# Fitting a nanobody to the acidic face of a MazG domain

How do you bind a surface crowded with carboxylates? Burying them costs hydration, so a binder must offer polar partners in return while also covering the hydrophobic side chains between them. That is the problem at this largely helical site on the putative catalytic core domain-containing NTP pyrophosphohydrolase MazG from Desulfurococcus amylolyticus. All structures and binding changes here come from computation, not experiment.

Target: MEREVRELLDLVEPIISFIGEYGRDEDLKDDNWRYACDVVDTLYWVLGEIDTEDFLSDTYLNLEKLKRIVARIERKTGKSFSEFKKRLKK

Starting nanobody: EVQLVESGGGLVQPGGSLRLSCAASGFTFRPKRMAWFRQAPGKEREFVAESRGDLFTRYGASVVGRFTMSRDDSKNTVYLQMNSLRAEDTAVYYCAAARKLSSPGEFSYWGQGTLVTVSS

Numbering is sequential along each chain, not by an antibody scheme. Mutations are always in the binder, and each variant is built on and compared with the incumbent, the best design so far.

## R52→F and R99→P

With R52→F and R99→P together, computed binding goes up sharply. In CDR2, F52 keeps the contact with target W33 and adds C37, a hydrophobic pair suited to a phenyl ring. In CDR3, P99 still touches target D54 but gives up arginine's salt bridge, while binder K100 gains hydrogen bonds to the backbone of target S57 and D58. Proline may steady the loop, though neither mutation can be credited alone. Both enter the incumbent.

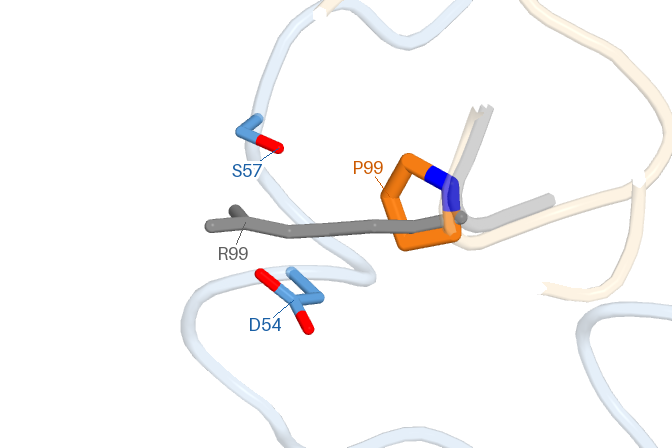
R99→P near target D54 and S57, with the old side chain gray, the new one orange and target residues blue. These views use one predicted model apiece and draw its polar contacts as dashes; the discussion ignores those that don't recur across predictions.

## L55→N and K100→D

Combining L55→N with K100→D is predicted to impair binding severely, and no reliable pose emerges. L55 in CDR2 had rested against target E13, I16 and S17. K100 had lain along target D41, F55 and T59, hydrogen bonding to the backbone of D54, S57 and D58. Aspartate probably meets repulsion there, but losing leucine's hydrophobic surface could also matter.

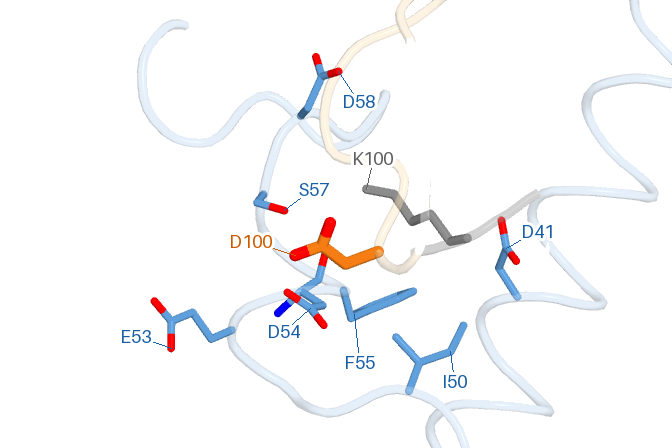
K100→D overlaid on the earlier pose, near target D41, D54, F55, S57 and D58.

## S103→E

Computed binding falls steeply with S103→E, leaving the complex without a trustworthy pose. This CDR3 serine sits against target D58, where a longer, acidic side chain plausibly brings both crowding and repulsion.

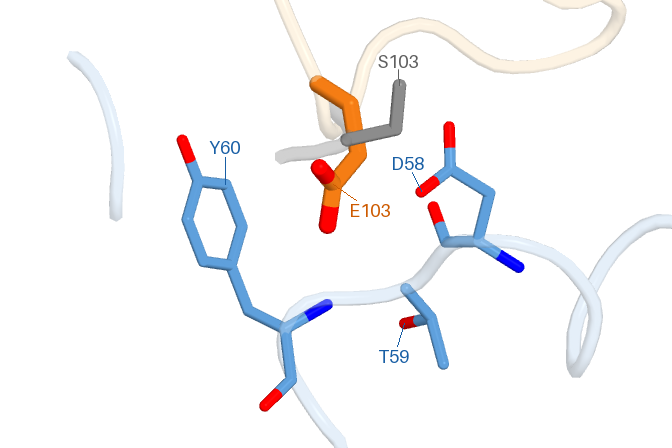
S103→E overlaid on the earlier pose, beside target D58, T59 and Y60.

## T57→G

T57→G is predicted to impair binding greatly, with no dependable placement. T57 only grazes target E21, so contacts do not explain the loss. Glycine may loosen CDR2.

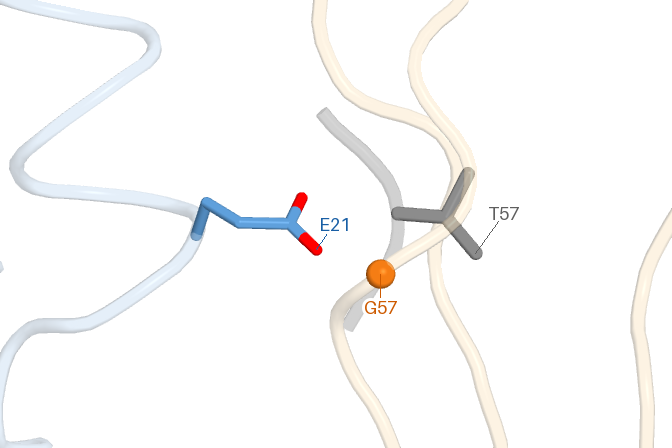
T57→G overlaid on the earlier pose, near target E21.

## P99→D

P99→D sends computed binding far down, and the pose becomes uncertain. Proline's contact is target D54. Aspartate would bring like charges together and remove a backbone restraint, and either could be responsible.

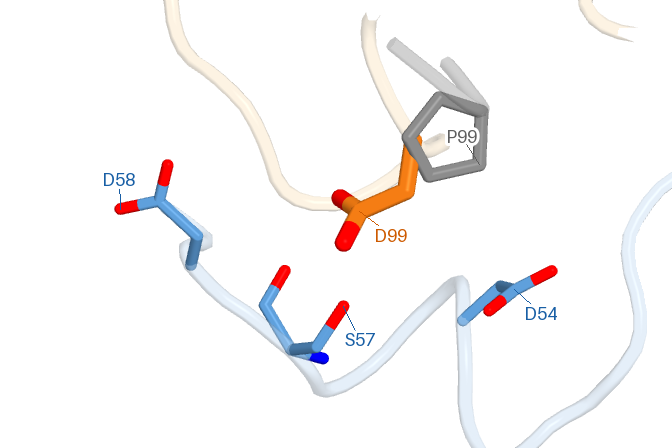
P99→D overlaid on the earlier pose, near target D54, S57 and D58.

## F56→S

For F56→S, computed binding drops heavily and no convincing pose remains. The CDR2 ring had covered target G20, E21, L28 and W33. Serine is presumably too small and polar for this patch.

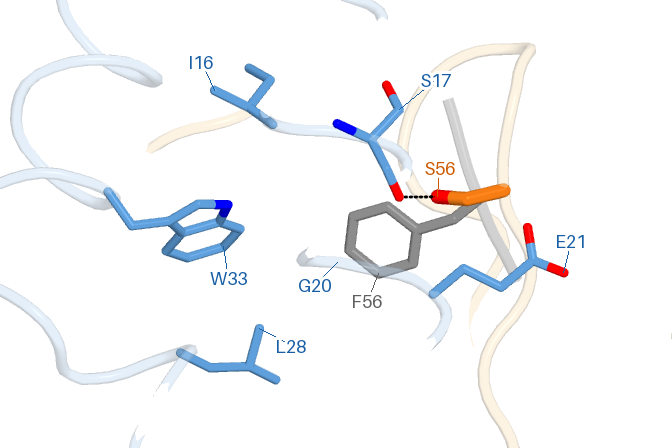
F56→S among target G20, E21, L28 and W33.

## F56→H

F56→H is also predicted to impair binding severely, again without a settled pose. Histidine retains a flat ring, but a smaller, more polar one. Taken with serine, this suggests that the patch by target L28 and W33 needs hydrophobic bulk.

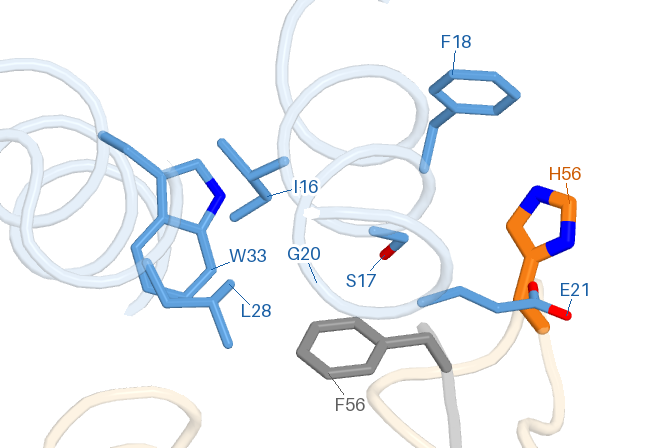
F56→H facing target G20, E21, L28 and W33.

## R58→Y

After R58→Y, computed binding goes down a long way and the binder cannot be placed reliably. This CDR2 arginine forms a salt bridge with target D25, hydrogen bonds to the backbone of G20 and G23, and touches L28. Tyrosine lacks the charge and multiple donors that this arrangement seems to need.

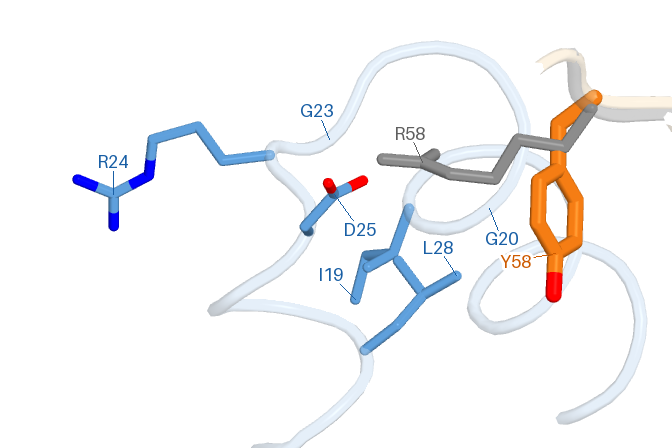
R58→Y overlaid on the earlier pose, near target G20, G23, D25 and L28.

## S103→R

S103→R is predicted to impair binding greatly and yields no credible pose. Arginine might seem a natural partner for target D58, yet it fares as glutamate did. Limited room is a likelier shared explanation than charge.

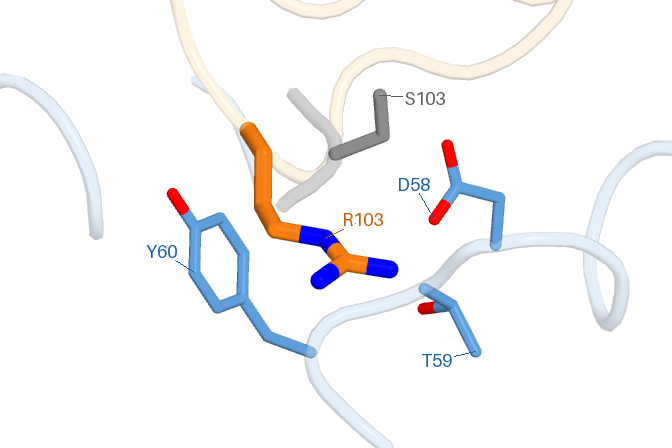
S103→R overlaid on the earlier pose, beside target D58, T59 and Y60.

## S102→Y

Computed binding goes down with S102→Y. In CDR3, serine had nestled against target C37 and D38, hydrogen bonding to D38. Tyrosine keeps the backbone hydrogen bond to target D41 but reaches instead to R34 and Y60, hydrogen bonding to the latter. Binder S103 also loses contact with target D58. The new contacts apparently do not repay the loss of a close fit.

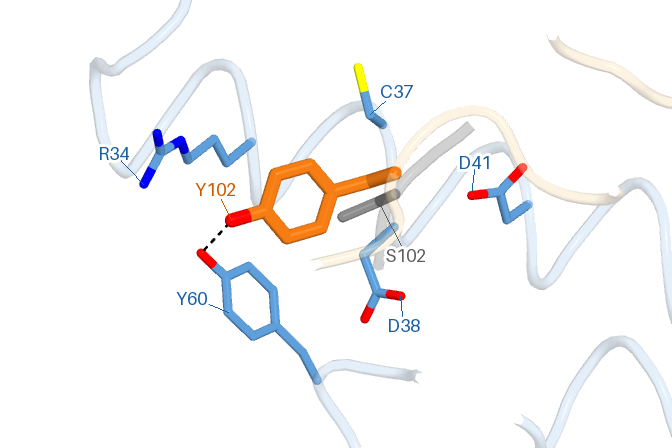
S102→Y among target R34, C37, D38, D41 and Y60.

## F29→N

F29→N is predicted to improve binding. The CDR1 phenylalanine had lain across the target loop from G48 to D51. Asparagine still touches E49 and now hydrogen bonds to the backbone of G48 and D51, so an amide seems to suit this polar loop better than a ring. N29 joins the incumbent.

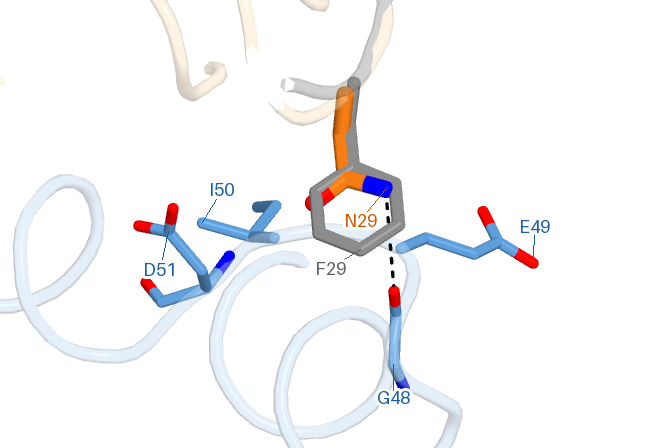
F29→N against target G48, E49, I50 and D51.

## L55→W and S103→E

Pairing L55→W with S103→E drives computed binding far down, with no reliable pose. The incumbent has L55 against target E13, I16 and S17, and S103 hydrogen bonded to the backbone of target D58. Glutamate already caused a large predicted loss alone, so little can be concluded about tryptophan.

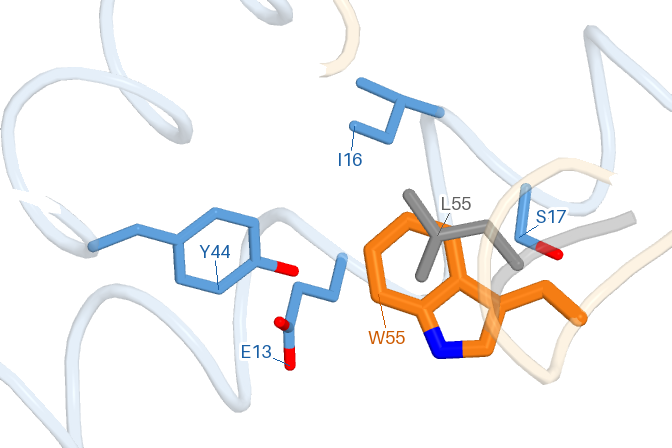
L55→W near target E13, I16, S17 and Y44.

## G105→K

With G105→K, computed binding goes up. This CDR3 position keeps its backbone hydrogen bond to target D58, and lysine now also leans against that residue. No salt bridge appears, though a positive charge may benefit from the acidic surroundings. K105 is carried forward.

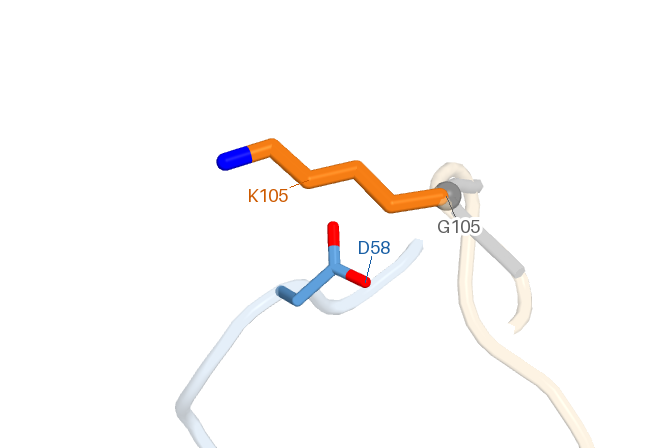
G105→K beside target D58.

## R58→Q and S108→H

Together, R58→Q and S108→H are predicted to impair binding severely. Q58 merely brushes target G20 and L28, losing arginine's salt bridge and hydrogen bonds, and binder F52 leaves target W33 and C37. In CDR3, H108 hydrogen bonds to target D58, which serine hardly reached, and K100 gains a salt bridge to target D41. Given the tyrosine result, losing R58 is the likelier cause, but this variant does not isolate it.

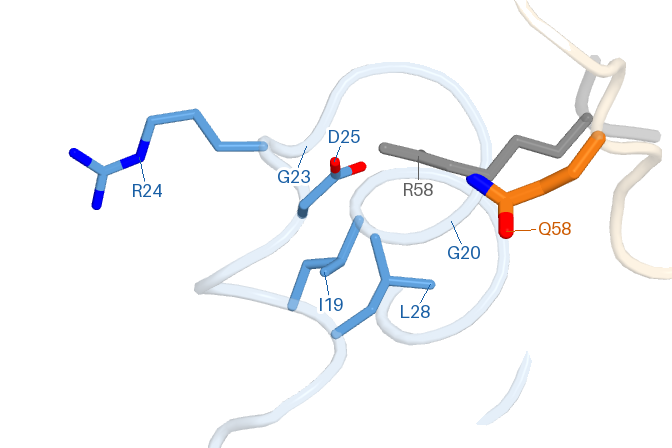
R58→Q near target G20, G23, D25 and L28.

## F52→V and P104→N

Computed binding goes down when F52→V accompanies P104→N. Valine makes no lasting target contact, leaving the ring's place by W33 and C37 vacant. In CDR3, proline had touched target D58, T59 and Y60, whereas asparagine hydrogen bonds to D58 and the T59 backbone but loses Y60. Reduced nonpolar contact at either position could explain the decline.

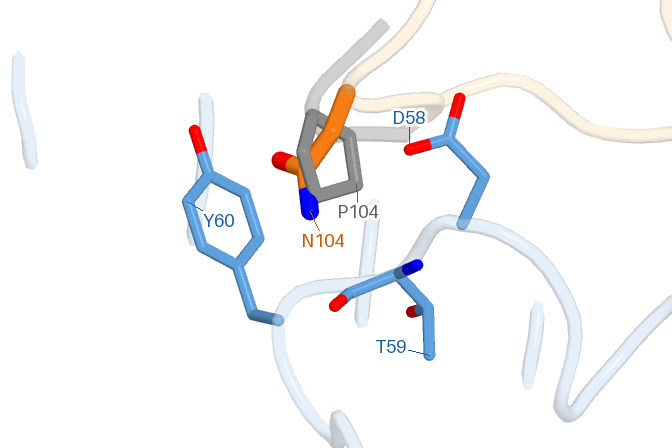
P104→N beside target D58, T59 and Y60.

## K105→L

K105→L is predicted to impair binding. Leucine preserves both the backbone hydrogen bond and the contact with target D58, although binder N29 loses its hydrogen bond to the target D51 backbone. Local contacts do not explain the drop, but lysine outperforming both glycine and leucine suggests that its charge helps.

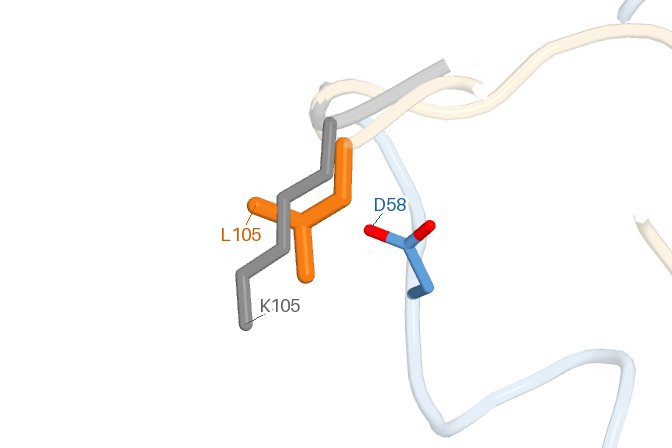
K105→L beside target D58.

## S103→G

S103→G takes computed binding down sharply. Glycine only skims target D58 and Y60, losing serine's hydrogen bond to the D58 backbone, and binder K100 loses its bond to the target S57 backbone. Being small is therefore not enough. Serine probably combines a snug fit with hydrogen bonding that supports the loop.

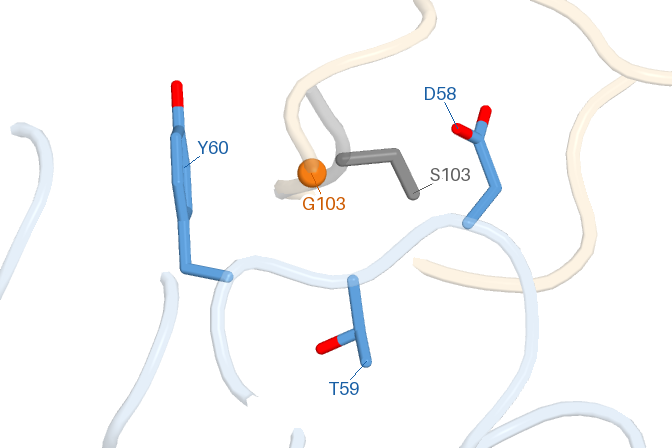
S103→G beside target D58, T59 and Y60.

## What this target wants from a binder

The best design carries F29→N, R52→F, R99→P and G105→K. Its computed binding is far above that of the start, and its predicted interface is moderately confident.

Final nanobody: EVQLVESGGGLVQPGGSLRLSCAASGFTNRPKRMAWFRQAPGKEREFVAESFGDLFTRYGASVVGRFTMSRDDSKNTVYLQMNSLRAEDTAVYYCAAAPKLSSPKEFSYWGQGTLVTVSS

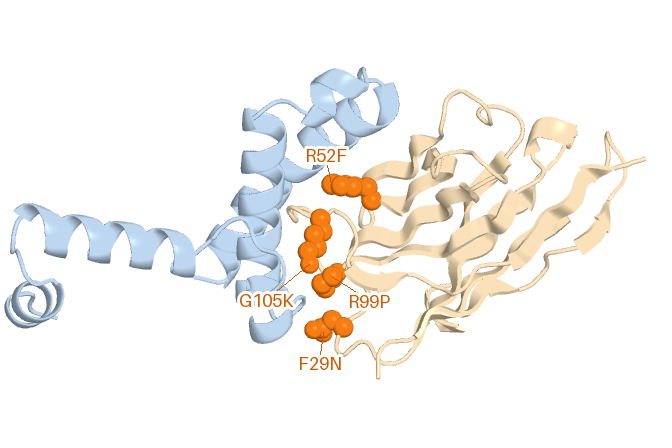
The final complex, with the target pale blue, the binder pale orange and side chains that differ from the start as orange spheres.

In CDR2, the predictions favor a hydrophobic ring at F56 over target G20 and W33, and arginine at 58 to engage target D25 and the nearby backbone. F52 and L55 extend the nonpolar contact, though neither is tested alone. In CDR1, they favor an amide at 29, while the untested K32 pairs with target E49.

In CDR3, they favor small hydroxyl side chains at 102 and 103, proline over aspartate at 99, and lysine at 105. K100, L101 and P104 also carry the interface, spanning target V40, D41 and Y44 and the stretch from D54 to Y60, but their individual contributions are unresolved.

The predictions argue against new carboxylates beside the target's own, bulk at 102 or 103, polar replacements for F56, and glycine at 57 or 103. Even on this acidic surface, positive charge appears useful only where it fits.